The binder, an antibody Fv, covered a largely helical surface of an acyl carrier protein from Sporomusaceae, where exposed hydrophobic side chains lay among serines and acidic residues. All structures and outcomes here were computed, and no affinity was measured.

Target sequence: MDVNEIEKVIRGILAERVPGLKAEDIAPQAELSSLGLDSLAFSWVLADMEEAFDIVMQGSDILHLKTLAAAVEYVAKRLQKA

Starting binder: VH: QVQLVESGGGLIQPGGSLRLSCAVSGFSIHRLPQTWVRQAPGKGLEWVSVISRRGKTTYADSVVGRFTISRDNSKNTLYLQMNSLRAEDTAVYYCASAGWFSGFLLLIFYWGQGTLVTVSS VL: DIQMTQSPSTLSASVGDRVTITCRASQSIESNLAWYQQKPGKAPKLLIYDGSTLESGVPSRFSGSGSGTEFTLTISSLQPDDFATYYCQQSDENLRVTFGQGTKVDIK

In silico complex, binder last:
């Protein structure tokens, strides 16, 4: 799965979990905390990513997922090691 | 709309067994950790058990060896099998769904309304 | 297991009072602590996570502080809706969850 496909999937997950957010409107360097995610929505985003990419996220690794671009890079690295 | 509905509570004698069920609607239960939390009448919350997204189970010391958490993903239902019941197991039992957050914090977001289990002679 | 001890067990307060509730862990839990509010006959509601972060929709009169072993929930000006029981909660890497015993806030 290439980086563009990973980004498209993550954009879809974020847009689904934040009312009124359009996937195309998410700036790659915008902090995910600024998108209107509360703790419930963020927990669902993590669950959706684990299922979509068939990965297991570790608690400390989640601290590195601050932007869309960082999340895409994280998933790309995880899929390479798999 | 997420709903969790417990059932299976009732009156049972010490040493008896009960199986609690929790029907979940609004999402597939394998997507989040599921947990049981109990509350004795007039007392505080006590965590009982959790089943992780991948099926790992963990139990409170007060119930380990007597209670078993399980789920049936095809029925979207969480279970708690309670054996060798004691008077101190008398409580309202809540099923609940949780999510991981930063570090190891498990946040409990969705709660049922509870089912009462009374263990007395 | 990590023990979570709340104090006080009960308190009486009037509308407008500043209320402080403390939660102590038997060992460091860093910031892995949540606070819940429970009203009679209802399921708990998440108020604060990561020790100090307010959940969406929670009034700003609620605040949390602390890390390591000692944590505080503060209500800056108690409102009628705030008479309830409050619980702290932690969890560890092995999926073990512990609640404090609770603090009941009663009307004076």
């Amino acid at each position: 799965m290439d980086v563009n496909e990973i980004e498209k999937v993550i954009r879809g997950i974020l847009a689904e979990r934040v009312p009124g957010l359009k996937a195309e409107d998410i700036a790659p360097q915008a902090e995910l905390s600024s998108l209107g995610l509360d703790s419930l929505a963020f927990s669902w985003v993590l669950a959706d990513m684990e299922e979509a990419f068939d990965i297991v996220m570790q608690g400390s690794d989640i601290l590195h997922l601050k932007t869309l671009a960082a999340a895409v890079e994280y998933v790309a690295k995880r899929l390479q090691k798999a | 709309q997420v709903q969790l509905v417990e059932s299976g509570g009732g009156l049972i004698q010490p040493g008896g067994s009960l199986r609690l069920s929790c029907a979940v609607s609004g999402f597939s239960i394998h997507r989040l950790p599921q947990t049981w939390v109990r509350q004795a009448p007039g007392k505080g919350l006590e965590w009982v058990s959790v089943i992780s997204r991948r099926g790992k189970t963990t139990y409170a010391d007060s119930v380990v060896g007597r209670f078993t958490i399980s789920r049936d993903n095809s029925k979207n239902t969480l279970y708690l099998q309670m054996n060798s019941l004691r008077a101190e197991d008398t409580a309202v039992y809540y099923c609940a769904s949780a999510g991981w957050f930063s570090g190891f914090l498990l946040l409990i977001f969705y709660w049922g309304q509870g089912t009462l289990v009374t263990v007395s002679s | 297991d990590i023990q979570m001890t709340q104090s006080p067990s009960t308190l009486s307060a009037s509308v407008g009072d500043r209320v402080t509730i403390t939660c102590r862990a038997s060992q460091s839990i860093e910031s892995n602590l949540a606070w819940y509010q429970q009203k009679p006959g209802k399921a708990p509601k998440l108020l604060i996570y990561d020790g100090s972060t307010l959940e969406s929709g929670v009034p700003s009169r609620f605040s949390g502080s602390g890390s390591g072993t000692e944590f505080t929930l503060t209500i800056s000006s108690l409102q009628p809706d705030d008479f309830a029981t409050y619980y702290c909660q932690q969890s560890d890497e092995n999926l073990r969850v512990t609640f404090g015993q609770g603090t009941k806030v009663d009307i004076k």

Binder residues are marked HC (heavy chain) or LC (light chain) and numbered sequentially along each chain, not by an antibody scheme. At the start, HC F27, R31, L32 and Y110 surrounded target W44, while HC R31, R53 and R54 formed salt bridges with target D48, E50, E51 and D54. CDR-H3 and CDR-L2 met around target S39. Each mutant was made from, and compared with, the best design up to that point, called the baseline.

LC E55Y replaced a CDR-L2 glutamate that hydrogen-bonded to target S39 and lay near the like charge of target D38. The mutant's predicted hold on the target was weaker. Tyrosine only grazed target D38, S39 and L40, and HC R53 stopped packing against target E50. Losing the hydrogen bond probably cost more than removing the repulsion gained.

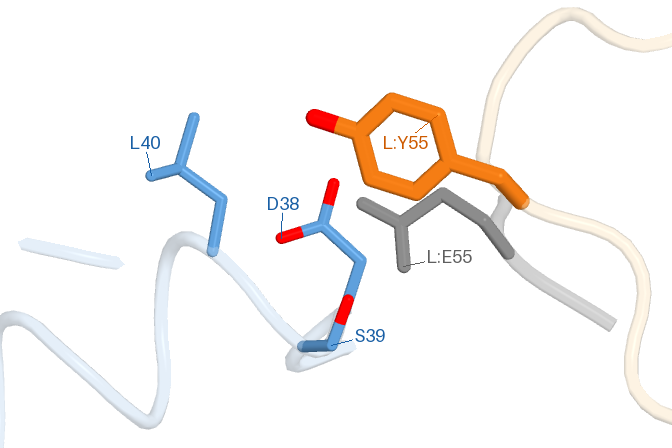
LC E55Y beside target D38, S39 and L40, with the old side chain in gray, the new one in orange and target residues in blue. Only one of the repeated predictions is pictured each time, with dashes for its possible hydrogen bonds; the text follows the consensus of the predictions, so the two can differ.

LC E55L put a nonpolar side chain in place of the same hydrogen-bonding glutamate. Introducing it gave looser predicted binding. Leucine brushed target S39 but could not accept a hydrogen bond from it, which likely explained the loss. HC Y110 also ceased to pack against target W44.

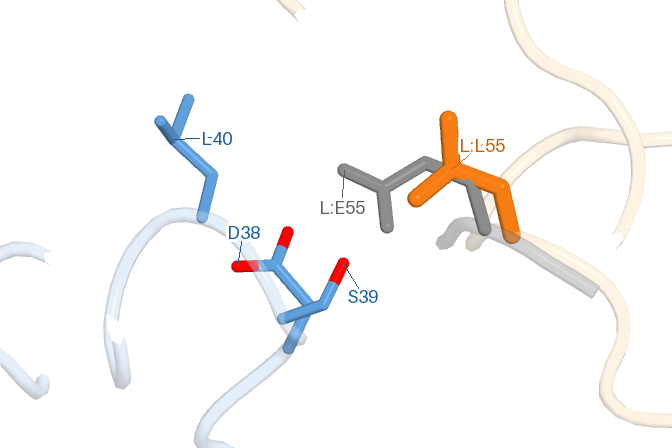
LC E55L with target D38, S39 and L40.

HC F109I altered a CDR-H3 phenylalanine that rested against target S39, L40 and S43. Taken alone, this mutant was expected to bind far less tightly than the baseline. No reliable bound arrangement emerged, so its contacts were unknown. A β-branched side chain may have fitted poorly where a flat ring had lain.

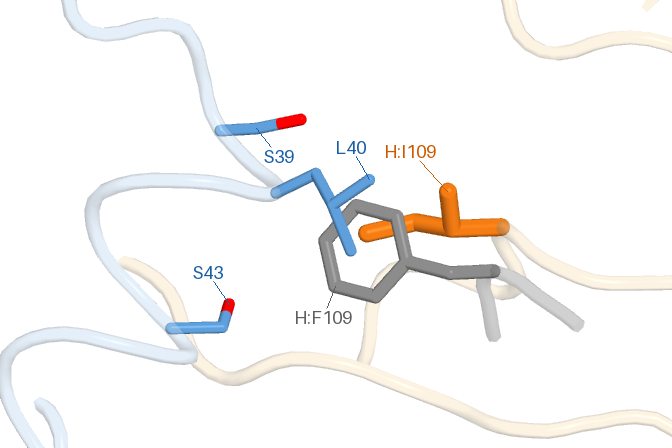
HC F109I with target S39, L40 and S43.

LC L95F enlarged a CDR-L3 leucine that had no lasting contact with the target. Compared with the baseline, it showed essentially no change in predicted affinity. Phenylalanine did not engage the target either, and the leucine was kept.

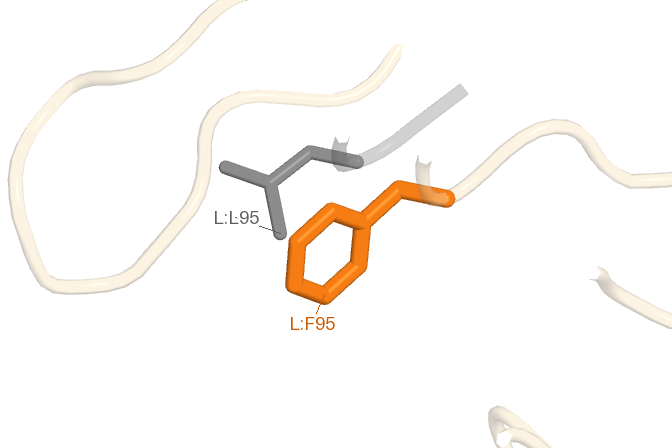
LC L95F, with no target residue near enough to be drawn.

HC F101Y added a hydroxyl to a CDR-H3 ring that lay against target S39 and F42. Predicted binding was preserved. Tyrosine kept the same partners, suggesting that the ring did the work and the hydroxyl added little. The baseline stayed as it was.

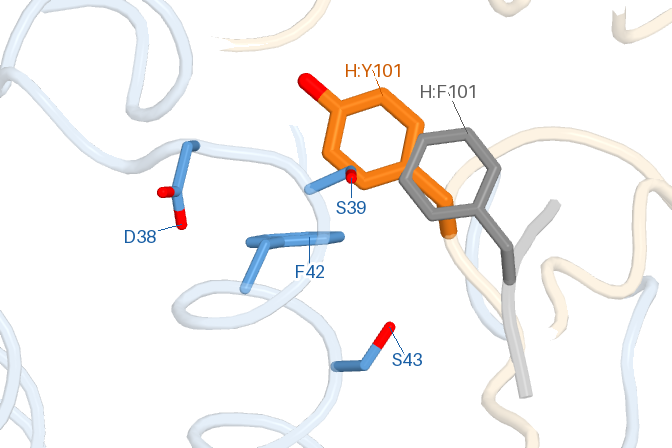
HC F101Y with target D38, S39, F42 and S43.

LC E55T exchanged the glutamate bonded to target S39 for a short polar residue. The computed result for binding was a loss relative to the baseline. Threonine made no stable target contact, presumably for lack of reach. Aromatic, aliphatic and small polar replacements had now all given up that hydrogen bond, and the glutamate remained.

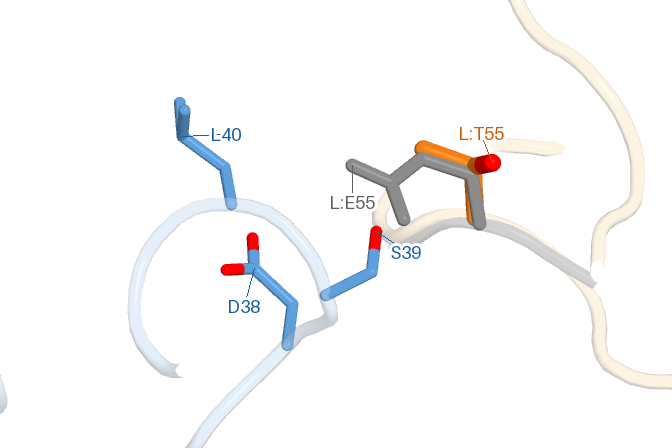
LC E55T with target D38, S39 and L40.

HC F104G removed a CDR-H3 ring that had no persistent target contact. The modelled hold on the target was stronger, and this mutant became the baseline. Glycine lightly touched target G59, LC E93 came against target Q58 and G59, and HC R53 gained a salt bridge to target E51, although HC Y110 lost its packing with target W44. Less bulk or a more flexible loop may have let the binder settle closer.

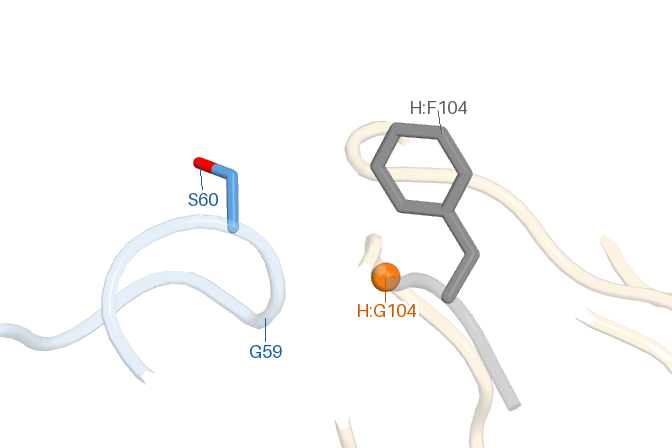
HC F104G with target G59 and S60.

HC F109V placed valine where phenylalanine covered target S39, L40 and S43. Introducing it led to much looser predicted binding. As with isoleucine, the complex could not be modelled with confidence, supporting the inference that β-branched aliphatic residues were the wrong shape for this site.

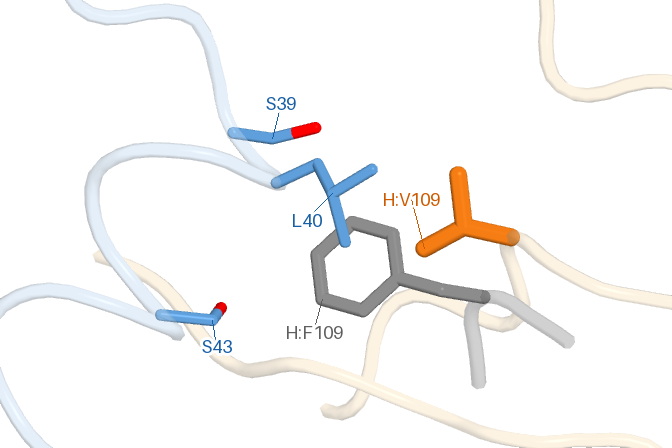
HC F109V with target S39, L40 and S43.

HC W100F shrank a CDR-H3 tryptophan whose contact was a backbone hydrogen bond to target S43. On its own, the mutation was predicted to bind the target more tightly than the baseline, and it was carried forward. Phenylalanine nestled among target L46, M57, Q58, G59 and I62. HC Y110 regained its packing with target W44, while LC E93 lost its own with target G59. The smaller ring apparently fitted a largely hydrophobic patch that the indole had not used.

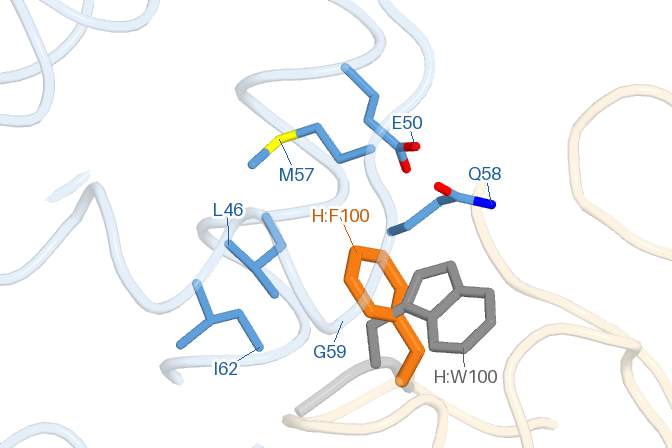
HC W100F with target L46, E50, M57, Q58, G59 and I62.

HC F109H substituted an imidazole for the phenyl ring lying over target S39, L40 and S43. Relative to the baseline, the mutant showed a gain in predicted affinity and was adopted. Histidine retained those contacts and added a hydrogen bond to target S43. It probably supplied the flat shape that isoleucine and valine lacked, together with a polar partner for the serine hydroxyl.

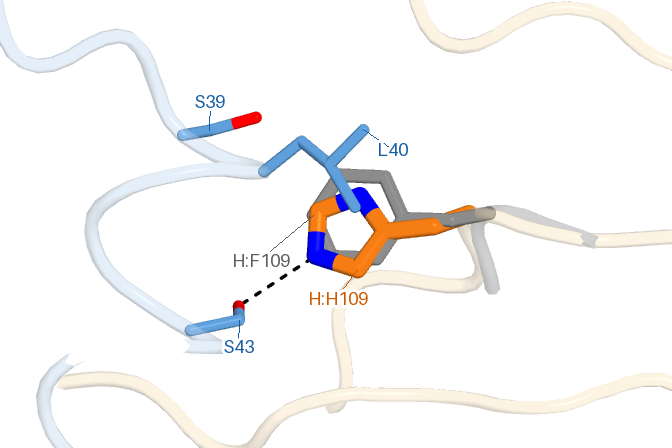
HC F109H with target S39, L40 and S43.

HC L107Y changed a CDR-H3 leucine that only skimmed target S39 and S43. Predicted binding was severely impaired. The mutant yielded no dependable bound structure, so the cause was uncertain, but the longer, rigid side chain may have crowded the loop or the target helix.

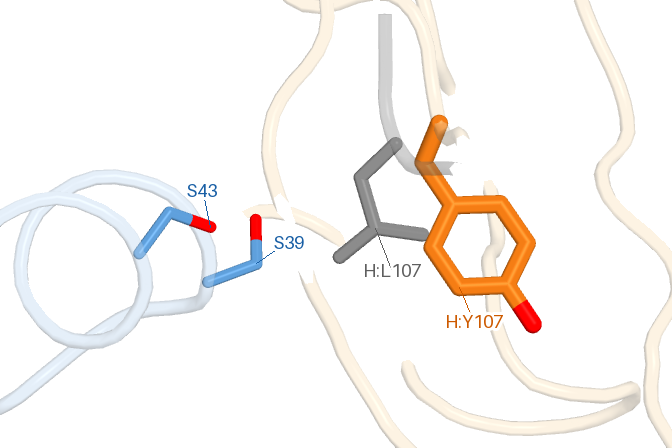
HC L107Y with target S39 and S43.

HC G103D added a charged side chain at a CDR-H3 glycine in glancing contact with target G59 and S60. The computed binding result fell far below the baseline. Aspartate touched the same residues just as lightly, but HC F100 came away from target L46, M57 and Q58. HC R31 gained a salt bridge to target E51, and LC E55 lay near the like charge of target D38. The loop may have needed glycine to seat HC F100, and an added negative charge was probably unwelcome on this acidic target.

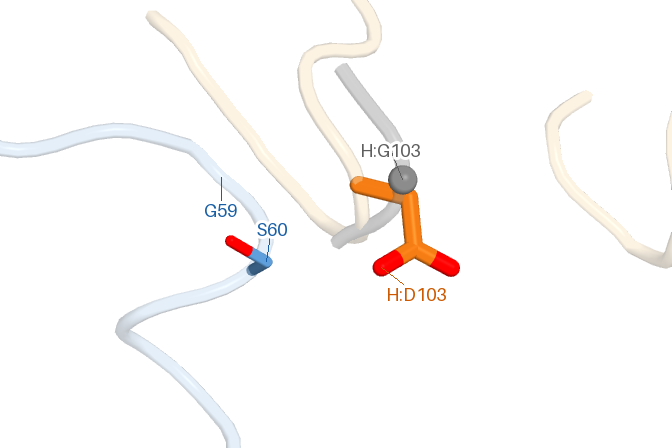
HC G103D with target G59 and S60.

LC N32G stripped the side chain from a CDR-L1 asparagine that made no sustained target contact. The predicted hold on the target was weaker. Glycine made no such contact either, yet HC F100 left target L46, M57 and Q58 and formed a backbone hydrogen bond to target S43, while LC E55 approached target D38. The effect seemed indirect, perhaps through lost support for CDR-H3.

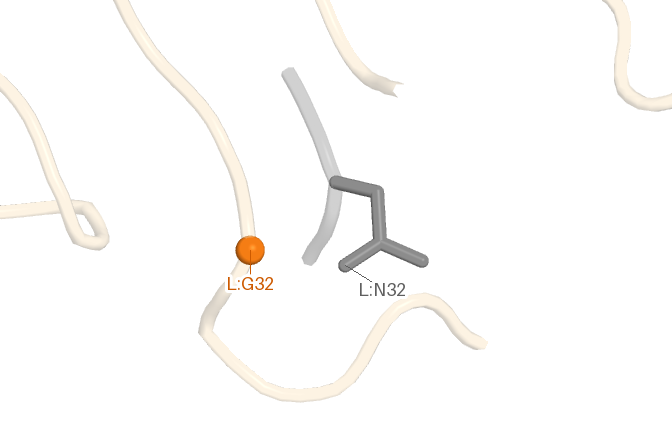
LC N32G, with no target residue near enough to be drawn.

HC F101N replaced the ring that, in this baseline, leaned on target F42. Introducing it loosened predicted binding. Asparagine made only faint contact with target F42 and I62, and HC S102 moved against target F42. HC F100 again traded target L46, M57 and Q58 for the backbone bond to target S43, and LC E55 neared target D38. Since tyrosine had been tolerated here, an aromatic ring likely both covered target F42 and steadied the loop.

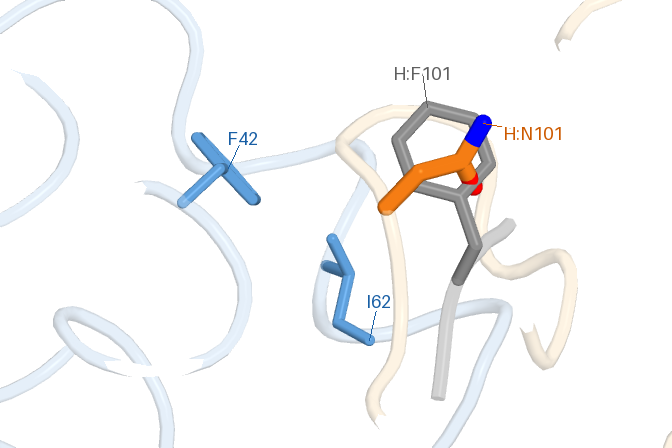
HC F101N with target F42 and I62.

HC Y110W enlarged a CDR-H3 tyrosine that contacted target L40 and W44 and hydrogen-bonded to the latter. By itself, the mutation was expected to make binding much less tight than in the baseline. Tryptophan kept target L40 but lost W44. Packing of HC F100 with target M57 and Q58, and of HC R53 with target E50, also disappeared. New bonds from HC R31 to target E51 and from the HC F100 backbone to target S43 evidently did not compensate. The missing hydroxyl and added bulk may both have contributed.

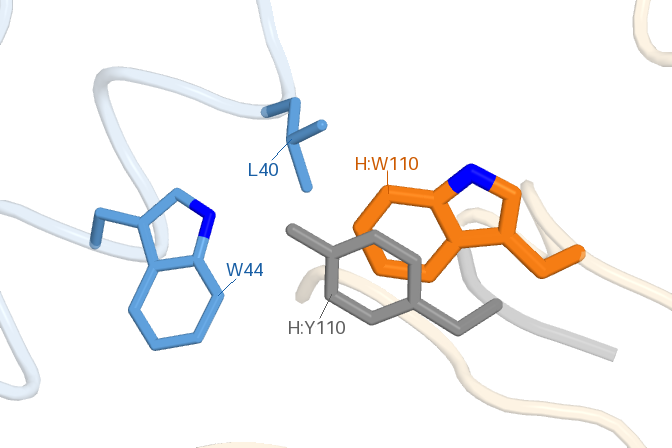
HC Y110W with target L40 and W44.

HC S28K placed a positive charge at a CDR-H1 serine with no regular target contact. Against the baseline, predicted affinity was about unchanged. Lysine found no steady partner, suggesting that a complementary charge offered little without a contact, and it was not retained.

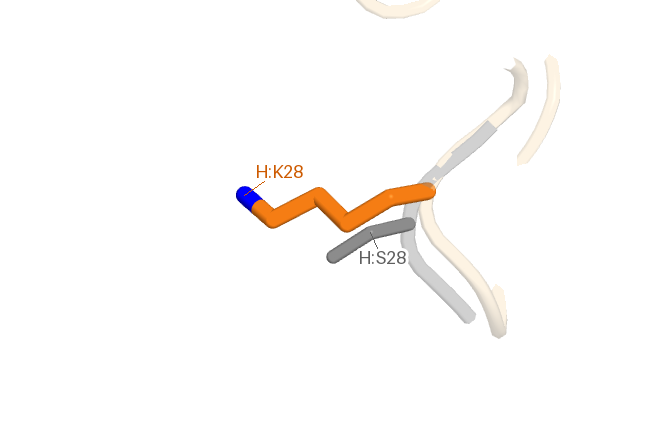
HC S28K, with no target residue near enough to be drawn.

The best design overall carried HC F104G+W100F+F109H. Its predicted binding was far better than that of the starting binder, and its interface was modelled with confidence.

Final binder: VH: QVQLVESGGGLIQPGGSLRLSCAVSGFSIHRLPQTWVRQAPGKGLEWVSVISRRGKTTYADSVVGRFTISRDNSKNTLYLQMNSLRAEDTAVYYCASAGFFSGGLLLIHYWGQGTLVTVSS VL: DIQMTQSPSTLSASVGDRVTITCRASQSIESNLAWYQQKPGKAPKLLIYDGSTLESGVPSRFSGSGSGTEFTLTISSLQPDDFATYYCQQSDENLRVTFGQGTKVDIK

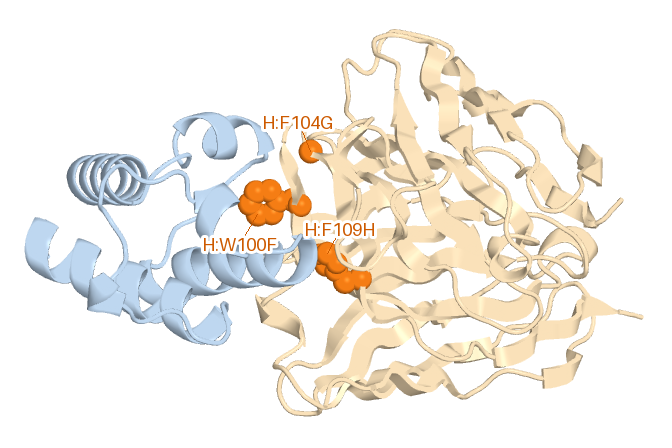
The whole final complex, with the target in pale blue, the binder in pale orange and the side chains that differ from the start as orange spheres.

For this target, the predictions favored closely fitted rings in CDR-H3: phenylalanine at HC 100 for the patch around target L46, M57 and I62, phenylalanine or tyrosine at HC 101 against target F42, histidine at HC 109 to cover target S39 and L40 and bond to S43, and tyrosine at HC 110 for target L40 and W44. They also favored glycine at HC 103 and 104, and glutamate at LC 55 as a partner for target S39. The final model further relied on HC F27, R31 and L32 around target W44, on HC H30, R31 and R53 at target D48, E50 and E51, and on LC E93 along target Q58 to S60, though these positions were not varied. The predictions argued against β-branched residues at HC 109, larger aromatics at HC 100, 107 and 110, aspartate at HC 103, asparagine at HC 101 and glycine at LC 32, even where the original residue made little or no target contact.